A binder for this site has to hold a mixed surface, where short alanine and glycine residues lie among polar groups and a few rings. Small side chains offer little to enclose but can leave the main chain within reach, so the chemical problem is how to combine close packing with well-placed hydrogen bonds. The target is an MRM3-like substrate binding domain-containing protein from Streptomyces, possibly just one domain of it, and the binder is a nanobody of 126 residues. Every structure here is computed, and every verdict on binding is a prediction rather than a measurement.

The target sequence is: MTPIDAIKDPRIATARSLATRAGRDAAGLCLVEGPSLIRQARAAGARLAYVLTSVDATGDDPSLHAELCDAHMPVHTVRAGLLRKITGGAKPVDWLAVAHLPAPCSTVAPAGSPTRRPR

The starting nanobody is: QVQLVESGGGSVQAGGSLRLSCAASGNSFPINHTGWFRQAPGKEREGVAALDSVLEKTYYADSVKGRFTVSLDNAKNTVYLQMNSLKPEDTALYYCAAGTRFRTEGLLRPSVYNYWGQGTQVTVSA

Here is the predicted structure of the unmutated complex.
Amino acid sequence: MTPIDAIKDPRIATARSLATRAGRDAAGLCLVEGPSLIRQARAAGARLAYVLTSVDATGDDPSLHAELCDAHMPVHTVRAGLLRKITGGAKPVDWLAVAHLPAPCSTVAPAGSPTRRPR
Amino acid sequence: QVQLVESGGGSVQAGGSLRLSCAASGNSFPINHTGWFRQAPGKEREGVAALDSVLEKTYYADSVKGRFTVSLDNAKNTVYLQMNSLKPEDTALYYCAAGTRFRTEGLLRPSVYNYWGQGTQVTVSA
């Protein structure tokens, strides 16, 4: 299983486009950052399209990895540091899910509070 | 503005092959699905082949399965339709189409596409 290592890879390019409202609306997708929010989104019935994990962090949450595999969710490993370019933030990102936008989707950090995204 | 430029159309005898190309440019957002459609005189436009550009899943009309192959070259931002074992009933104006919305179903329906090429004629003689 070869980690994604190119910024131009379609899975990376699409995830990067979701940083803006225009990109989220164009794709019908949003981002869910971190294992805690990914679990919360799944419990709330959100539909994930695929998940990206840093190659050096895939083993840090083996129960989430197993849950996603059992659900046949595409989980792709990514070279270290590449996920940070998707979020544009200074903090490291080790888990990032791409979710469908049928209803408001939270991109806010892990406080657990629901957030409505304007259209 | 997104532009789709088709090439590779032409005339061929039955049993022959053609390869259509669709080059995309000017897109502000990733193109997440691409499709090939065709319309023969007196008939409705129909989906022929499509792919999801992100996960690279492909879809085909029953009438072309096993004969046509859709593929993507991300480096060139180009989608191809390889058409083998062509039949006279494949004669049509072929259109490339693209959409920005990520989809895994309904990709042979014209209504899910935002952008369309001008079409390239394929003529298959008996």

Residues are numbered sequentially along each chain, not by an antibody scheme. At the outset, the binder's CDR1 lies against a helical part of the target, with Phe29 on Ala22, Gly23 and Ala26, Pro30 on Ser17, and Asn32 hydrogen-bonded to Thr14. In CDR2, Val54 and Leu55 meet the target's Tyr50, while framework Asn74 rests on its Pro10. CDR3 residues Thr100, Arg101 and Phe102 run past the target's Ala26 and Ala27. At each step a script mutates the best design so far, the incumbent, and the variant is compared with it.

Leu55→Glu, in CDR2, is predicted to weaken affinity for the target. The leucine packs against the target's Tyr50, whereas the glutamate leaves that ring, lies against Pro74 and hydrogen-bonds to His76. A carboxylate is costly to take out of water, and the new bond apparently does not repay the loss of a hydrophobic contact. The starting design remains the incumbent.

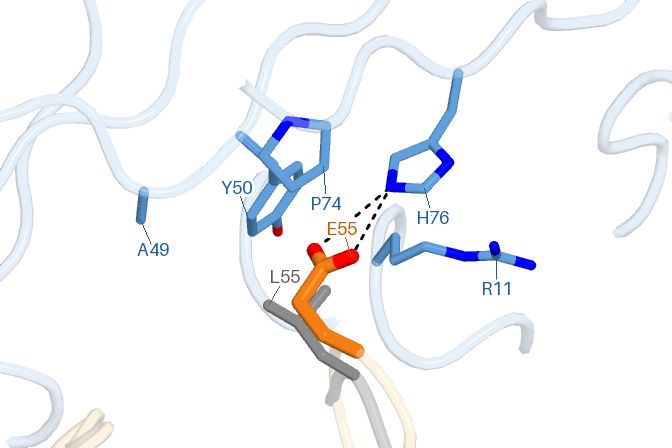
Leu55→Glu near the target's Tyr50, Pro74 and His76, with the old side chain in gray, the new one in orange and target residues in blue. Each close-up shows one of several predicted models, with close polar atoms joined by dashes; the description keeps to bonds found in a majority of the models.

The Arg101→Asp variant is expected to be far less able to bind. In CDR3, the arginine makes a main-chain hydrogen bond with the target's Ala26 and packs against Ala27; with aspartate, no reliable bound arrangement emerges. Aspartate has the same backbone groups, so the cause presumably lies in the shorter side chain or its reversed charge. Arginine stays.

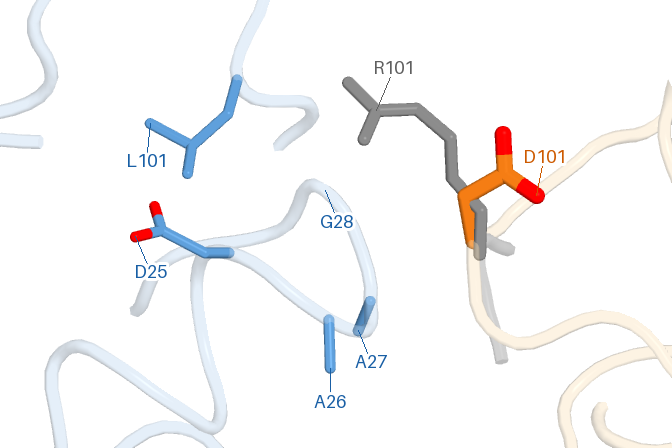
Arg101→Asp, laid onto the earlier design's pose, beside the target's Asp25, Ala26, Ala27 and Gly28.

The binder with Glu105→Asp roughly matches the incumbent in predicted binding. This CDR3 position has no persistent contact with the target in either form. Shortening the side chain by a methylene while keeping its charge seems to matter little, and the mutation is not adopted.

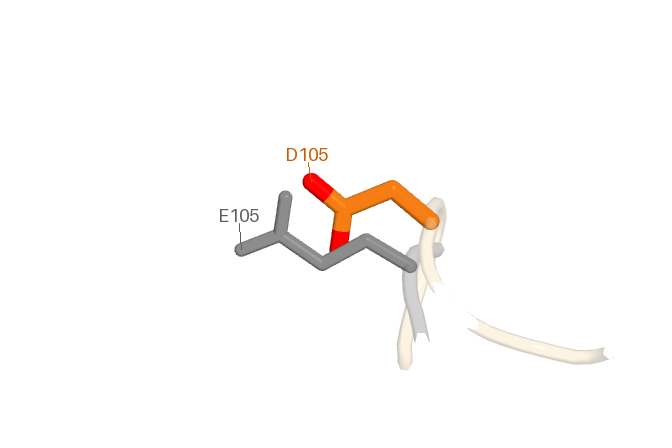
Glu105→Asp, with no target residue close enough to be drawn.

Phe29→Ile + Arg101→Phe sharply lowers the computed affinity. The pair removes the CDR1 ring that covers the target's Ala22, Gly23 and Ala26, along with the arginine beside Ala27, and the variant cannot be placed on the target with confidence. This step alone cannot divide the blame, and neither mutation is kept.

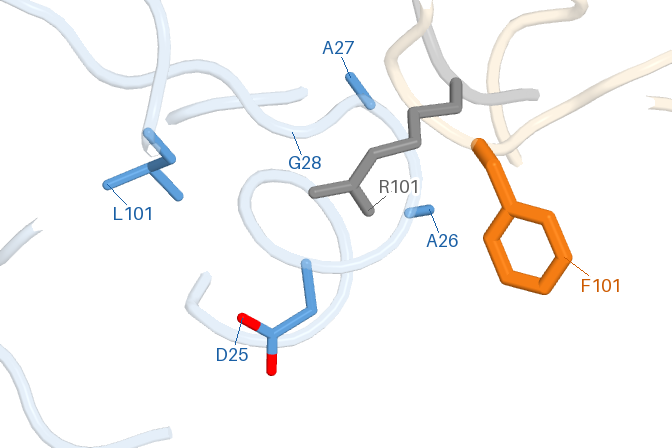
Arg101→Phe from the double variant, laid onto the earlier design's pose, near the target's Asp25, Ala26 and Ala27.

The Phe29→Asn + Phe102→Tyr variant is predicted to be about as able to bind as the incumbent. The smaller, polar Asn29 still touches the target's Ala26 but gives up Ala22 and Gly23. Tyr102 does what the phenylalanine does, making a main-chain hydrogen bond with Ala27 and packing against Leu29, Ala49 and His100. A level result can mean two neutral mutations or two that cancel. The incumbent is unchanged.

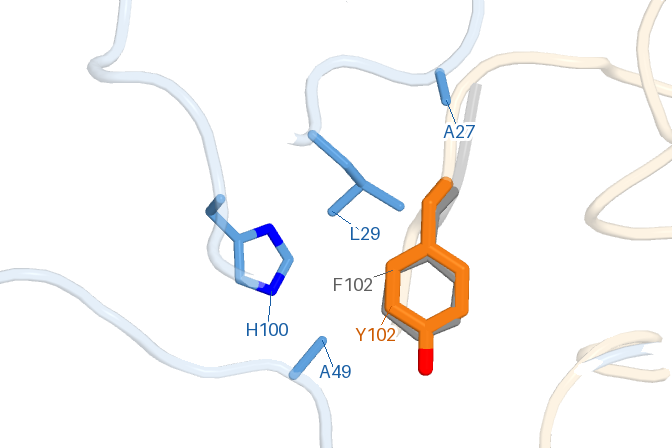
Phe102→Tyr from the double variant, among the target's Ala27, Leu29, Ala49 and His100.

The binder with Arg101→Phe alone falls far short of the incumbent in modelled binding. Again no dependable complex replaces the one in which arginine meets the target's Ala26 and Ala27, so this mutation suffices to explain the earlier result with Ile29. Since both an acid and an aromatic ring fare badly, arginine's flexible length or positive charge may be what counts, though the contacts do not show which. Arginine is retained.

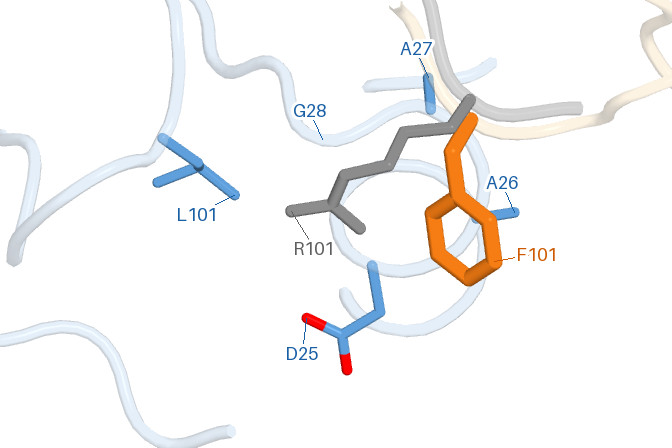
Arg101→Phe, laid onto the earlier design's pose, beside the target's Asp25, Ala26, Ala27 and Gly28.

Leu55→Ser weakens the predicted affinity. The short serine loses the contact with the target's Tyr50 and finds no lasting partner in its place. Serine is uncharged, so its common ground with glutamate is polarity and the loss of packing on the ring, which is the likelier reason for both results. Leucine stays.

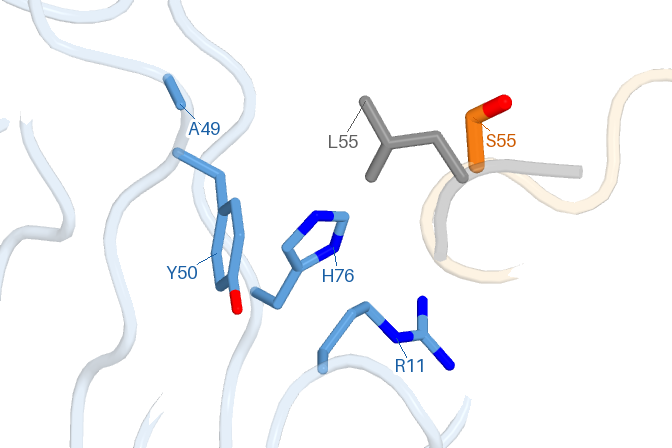
Leu55→Ser near the target's Arg11, Ala49, Tyr50 and His76.

The Phe102→Tyr variant, now without a partner mutation, is expected to bind better and becomes the incumbent. The main-chain bond to the target's Ala27 persists, as does the packing on Leu29, Ala49 and His100. The added hydroxyl may suit a partly exposed site beside a histidine, but no new hydrogen bond appears to confirm this. In hindsight, Asn29 probably cancelled this gain in the earlier pair, which suggests that the binder's Phe29 contributes useful packing.

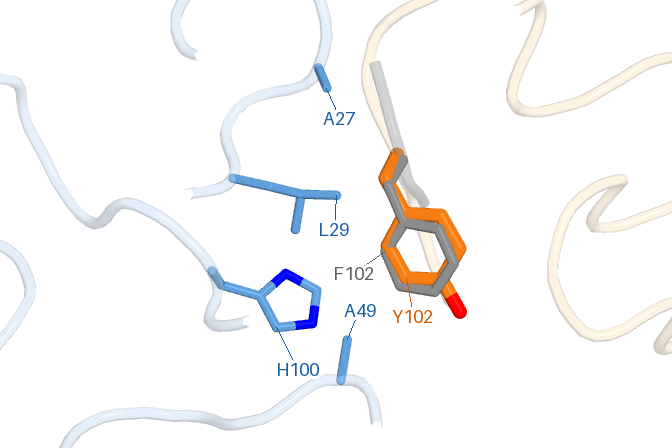
Phe102→Tyr among the target's Ala27, Leu29, Ala49 and His100.

The binder with Pro30→Tyr badly underperforms the new incumbent in the prediction. Proline sits against the target's Ser17 and restrains the CDR1 backbone, whereas the tyrosine variant yields no trustworthy complex. A large ring may not fit so close to the helix, or the loop may lose its shape. Proline is kept.

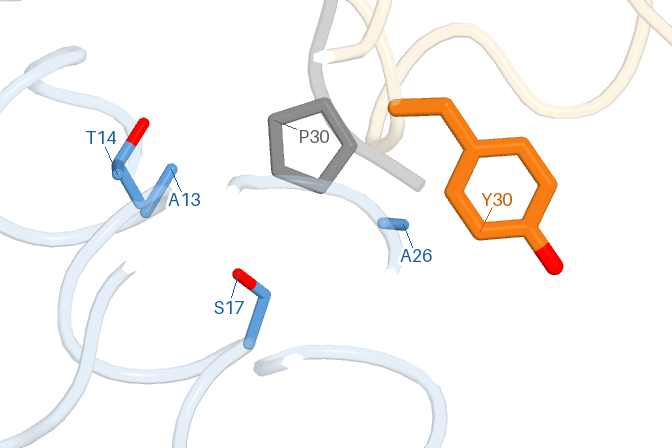
Pro30→Tyr, laid onto the earlier design's pose, near the target's Ala13, Thr14, Ser17 and Ala26.

Leu55→Glu, this time alongside the incumbent's Tyr102, greatly weakens the computed affinity. In this background the leucine packs on the target's Arg11 as well as Tyr50, and with glutamate the binding mode becomes uncertain. One might expect an acid to pair with the nearby arginine, but no such salt bridge is established. The mutation is set aside.

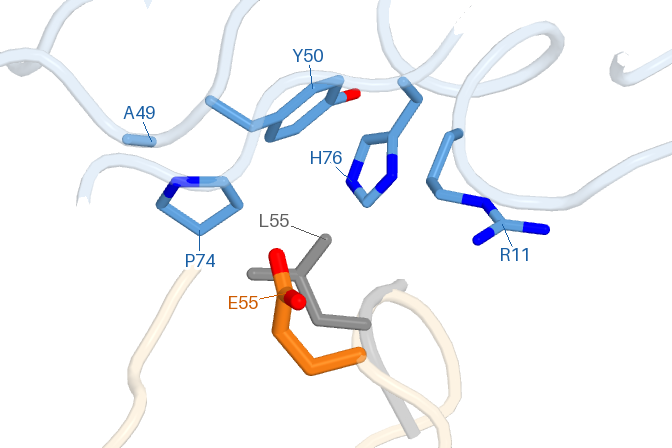
Leu55→Glu near the target's Arg11, Tyr50, Pro74 and His76.

The Arg103→Tyr + Val112→Ile variant is predicted to be better able to bind, and both mutations pass into the incumbent. Neither CDR3 position touches the target consistently before or after, so the contacts do not explain the gain. The new side chains might steady the loop that presents residues 100 to 102, but this is conjecture, and neither can be credited separately.

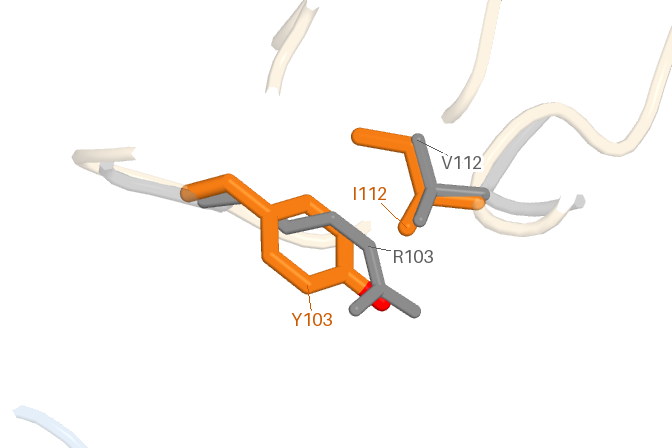
Arg103→Tyr + Val112→Ile, with no target residue close enough to be drawn.

The binder with Val54→Leu + Thr100→Leu trails the incumbent in modelled binding. Val54 fits among the target's Arg11, Thr14 and Tyr50; the longer leucine keeps Thr14 but trades the others for Pro10. Leu100, lacking a hydroxyl, loses threonine's hydrogen bond to the backbone of Ala26 and only grazes Ala26 and Ala27. Either change could be responsible, and neither is carried forward.

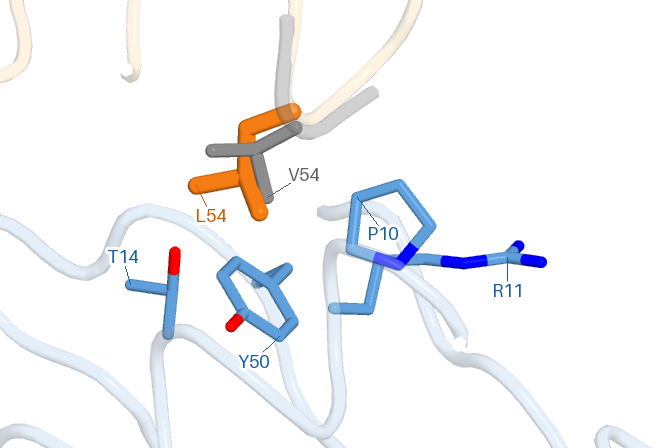
Val54→Leu from the double variant, near the target's Pro10, Arg11, Thr14 and Tyr50.

Ser53→Phe, in CDR2, causes a large drop in predicted affinity. The serine only brushes the target's Pro10, yet the phenylalanine variant has no well-defined placement on the target. A light contact need not mean spare room, and the ring may crowd the interface or distort the loop bearing Val54 and Leu55. Serine remains.

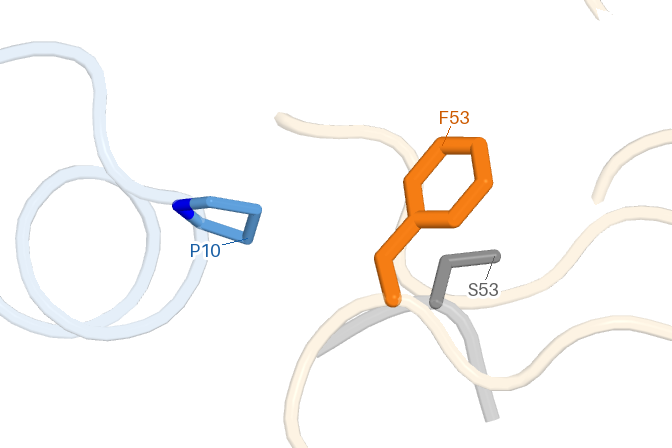
Ser53→Phe beside the target's Pro10.

The Thr100→Leu variant is expected to be about as able to bind as the incumbent. The hydrogen bond to the target's Ala26 goes, but leucine packs on that residue, and the binder's Arg101 gains a contact with Gly28. The bond thus appears replaceable, which points to Leu54 as the likelier liability in the earlier pair. With no clear gain, threonine stays.

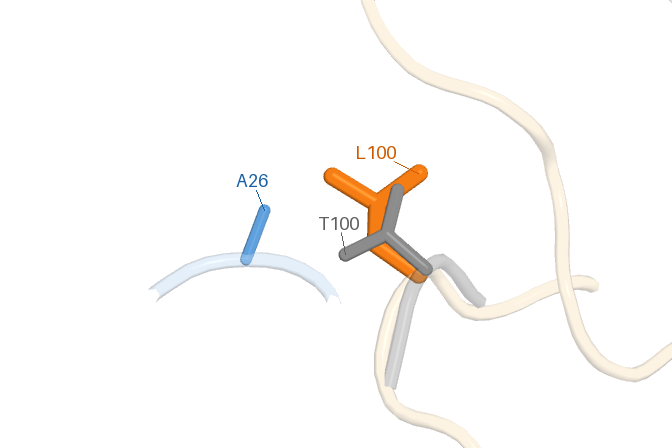
Thr100→Leu beside the target's Ala26.

The binder with Val54→Leu + Leu55→Glu falls far behind the incumbent in computed binding. Leu54 lies on the target's Pro10 and Thr14, and Glu55 turns to Pro74 and His76, so both abandon Arg11 and Tyr50. The hydrogen bond to His76, and another gained between the binder's Arg101 and the backbone of the target's Asp25, apparently cannot replace that packing. Both mutations are dropped.

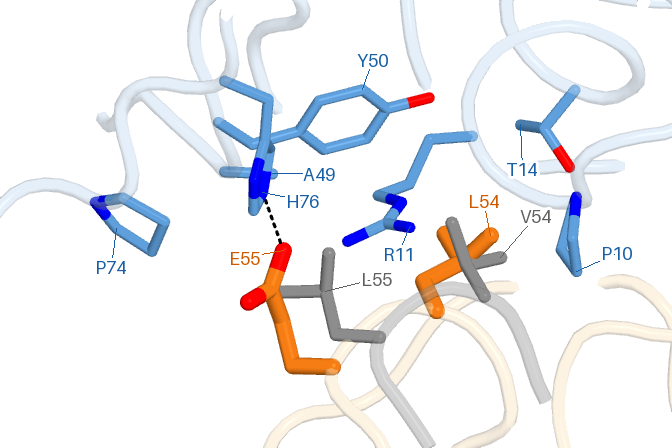
Val54→Leu + Leu55→Glu among the target's Pro10, Arg11, Thr14, Tyr50, Pro74 and His76.

Tyr102→Met strongly reduces the predicted affinity. Methionine keeps the main-chain bond to the target's Ala27 and still reaches Leu29, Ala49 and His100, although the binder's Val54 loses touch with Thr14. Meeting the same neighbors does not guarantee the same fit: a flexible chain probably fills this site less well than the flat, rigid ring of phenylalanine or tyrosine. Tyrosine is retained.

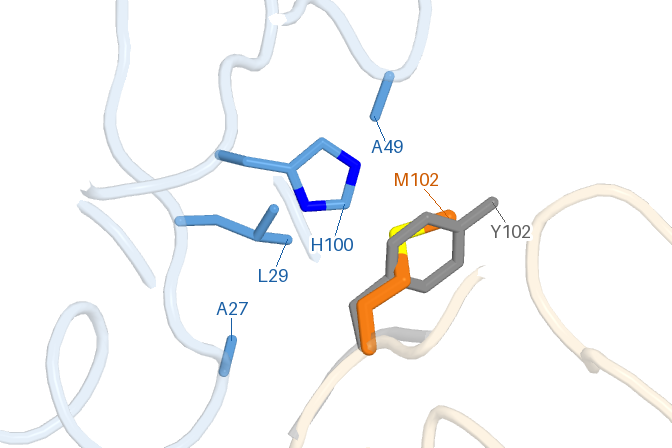
Tyr102→Met among the target's Ala27, Leu29, Ala49 and His100.

The Thr34→Ala + Glu105→Asp variant is expected to bind about as well as the incumbent. Neither the CDR1 position nor the CDR3 position engages the target steadily, before or after. The result agrees with the earlier indifference to Asp105, and the pair is not adopted.

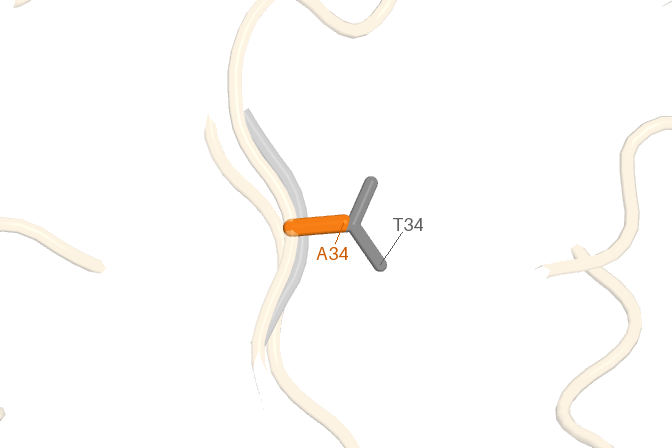
Thr34→Ala from the double variant, with no target residue close enough to be drawn.

The binder with Leu55→Glu + Glu105→Asp lags far behind the incumbent in predicted binding. Glu55 exchanges packing on the target's Arg11 and Tyr50 for a hydrogen bond to His76, and the nanobody shifts, pulling its Val54 off Thr14 and its Asn74 off Pro10. Asp105 remains out of contact and makes little difference alone, so Glu55 is the probable cause. The incumbent stands.

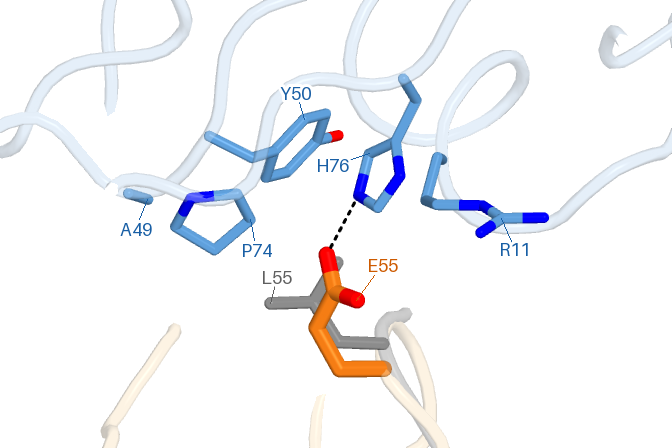
Leu55→Glu from the double variant, near the target's Arg11, Tyr50, Pro74 and His76.

The best design overall carries Phe102→Tyr + Arg103→Tyr + Val112→Ile. It is predicted to bind far better than the starting nanobody, with a modelled interface of moderate confidence.

Its sequence is: QVQLVESGGGSVQAGGSLRLSCAASGNSFPINHTGWFRQAPGKEREGVAALDSVLEKTYYADSVKGRFTVSLDNAKNTVYLQMNSLKPEDTALYYCAAGTRYYTEGLLRPSIYNYWGQGTQVTVSA

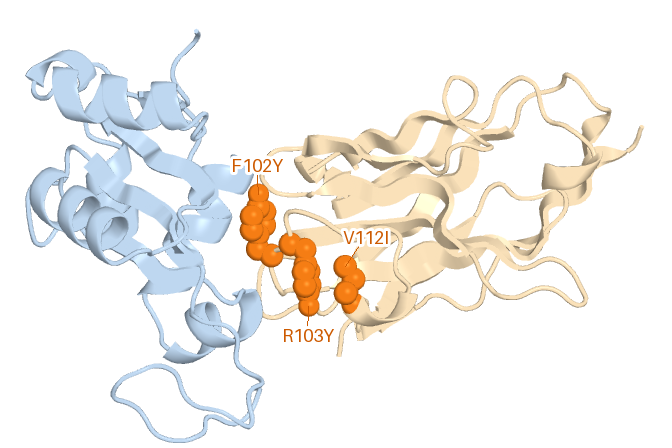
The whole final complex, with the target in pale blue, the binder in pale orange and the side chains that differ from the start as orange spheres.

For this target, the predictions favor a CDR3 that makes main-chain hydrogen bonds to Ala26 and Ala27, with arginine at binder position 101 and an aromatic ring at 102, preferably tyrosine, against the target's Leu29, Ala49 and His100. Position 100 accepts threonine or leucine, and Tyr103 and Ile112 are favored as a pair despite making no steady contact. In CDR2, the preference is for a small residue at 53 and for hydrophobic Val54 and Leu55 against the target's Arg11 and Tyr50. In CDR1, it is for Pro30 against Ser17 and, less directly, for Phe29 over Ala22, Gly23 and Ala26. The binder's Asn32 and Asn74 also hold contacts but are untested.

The predictions argue against bulky rings at binder positions 30 and 53, aspartate or phenylalanine at 101, methionine at 102, and probably leucine at 54. Most consistently, they disfavor a polar residue at 55, even one that gains a hydrogen bond in exchange for packing on the target's Tyr50.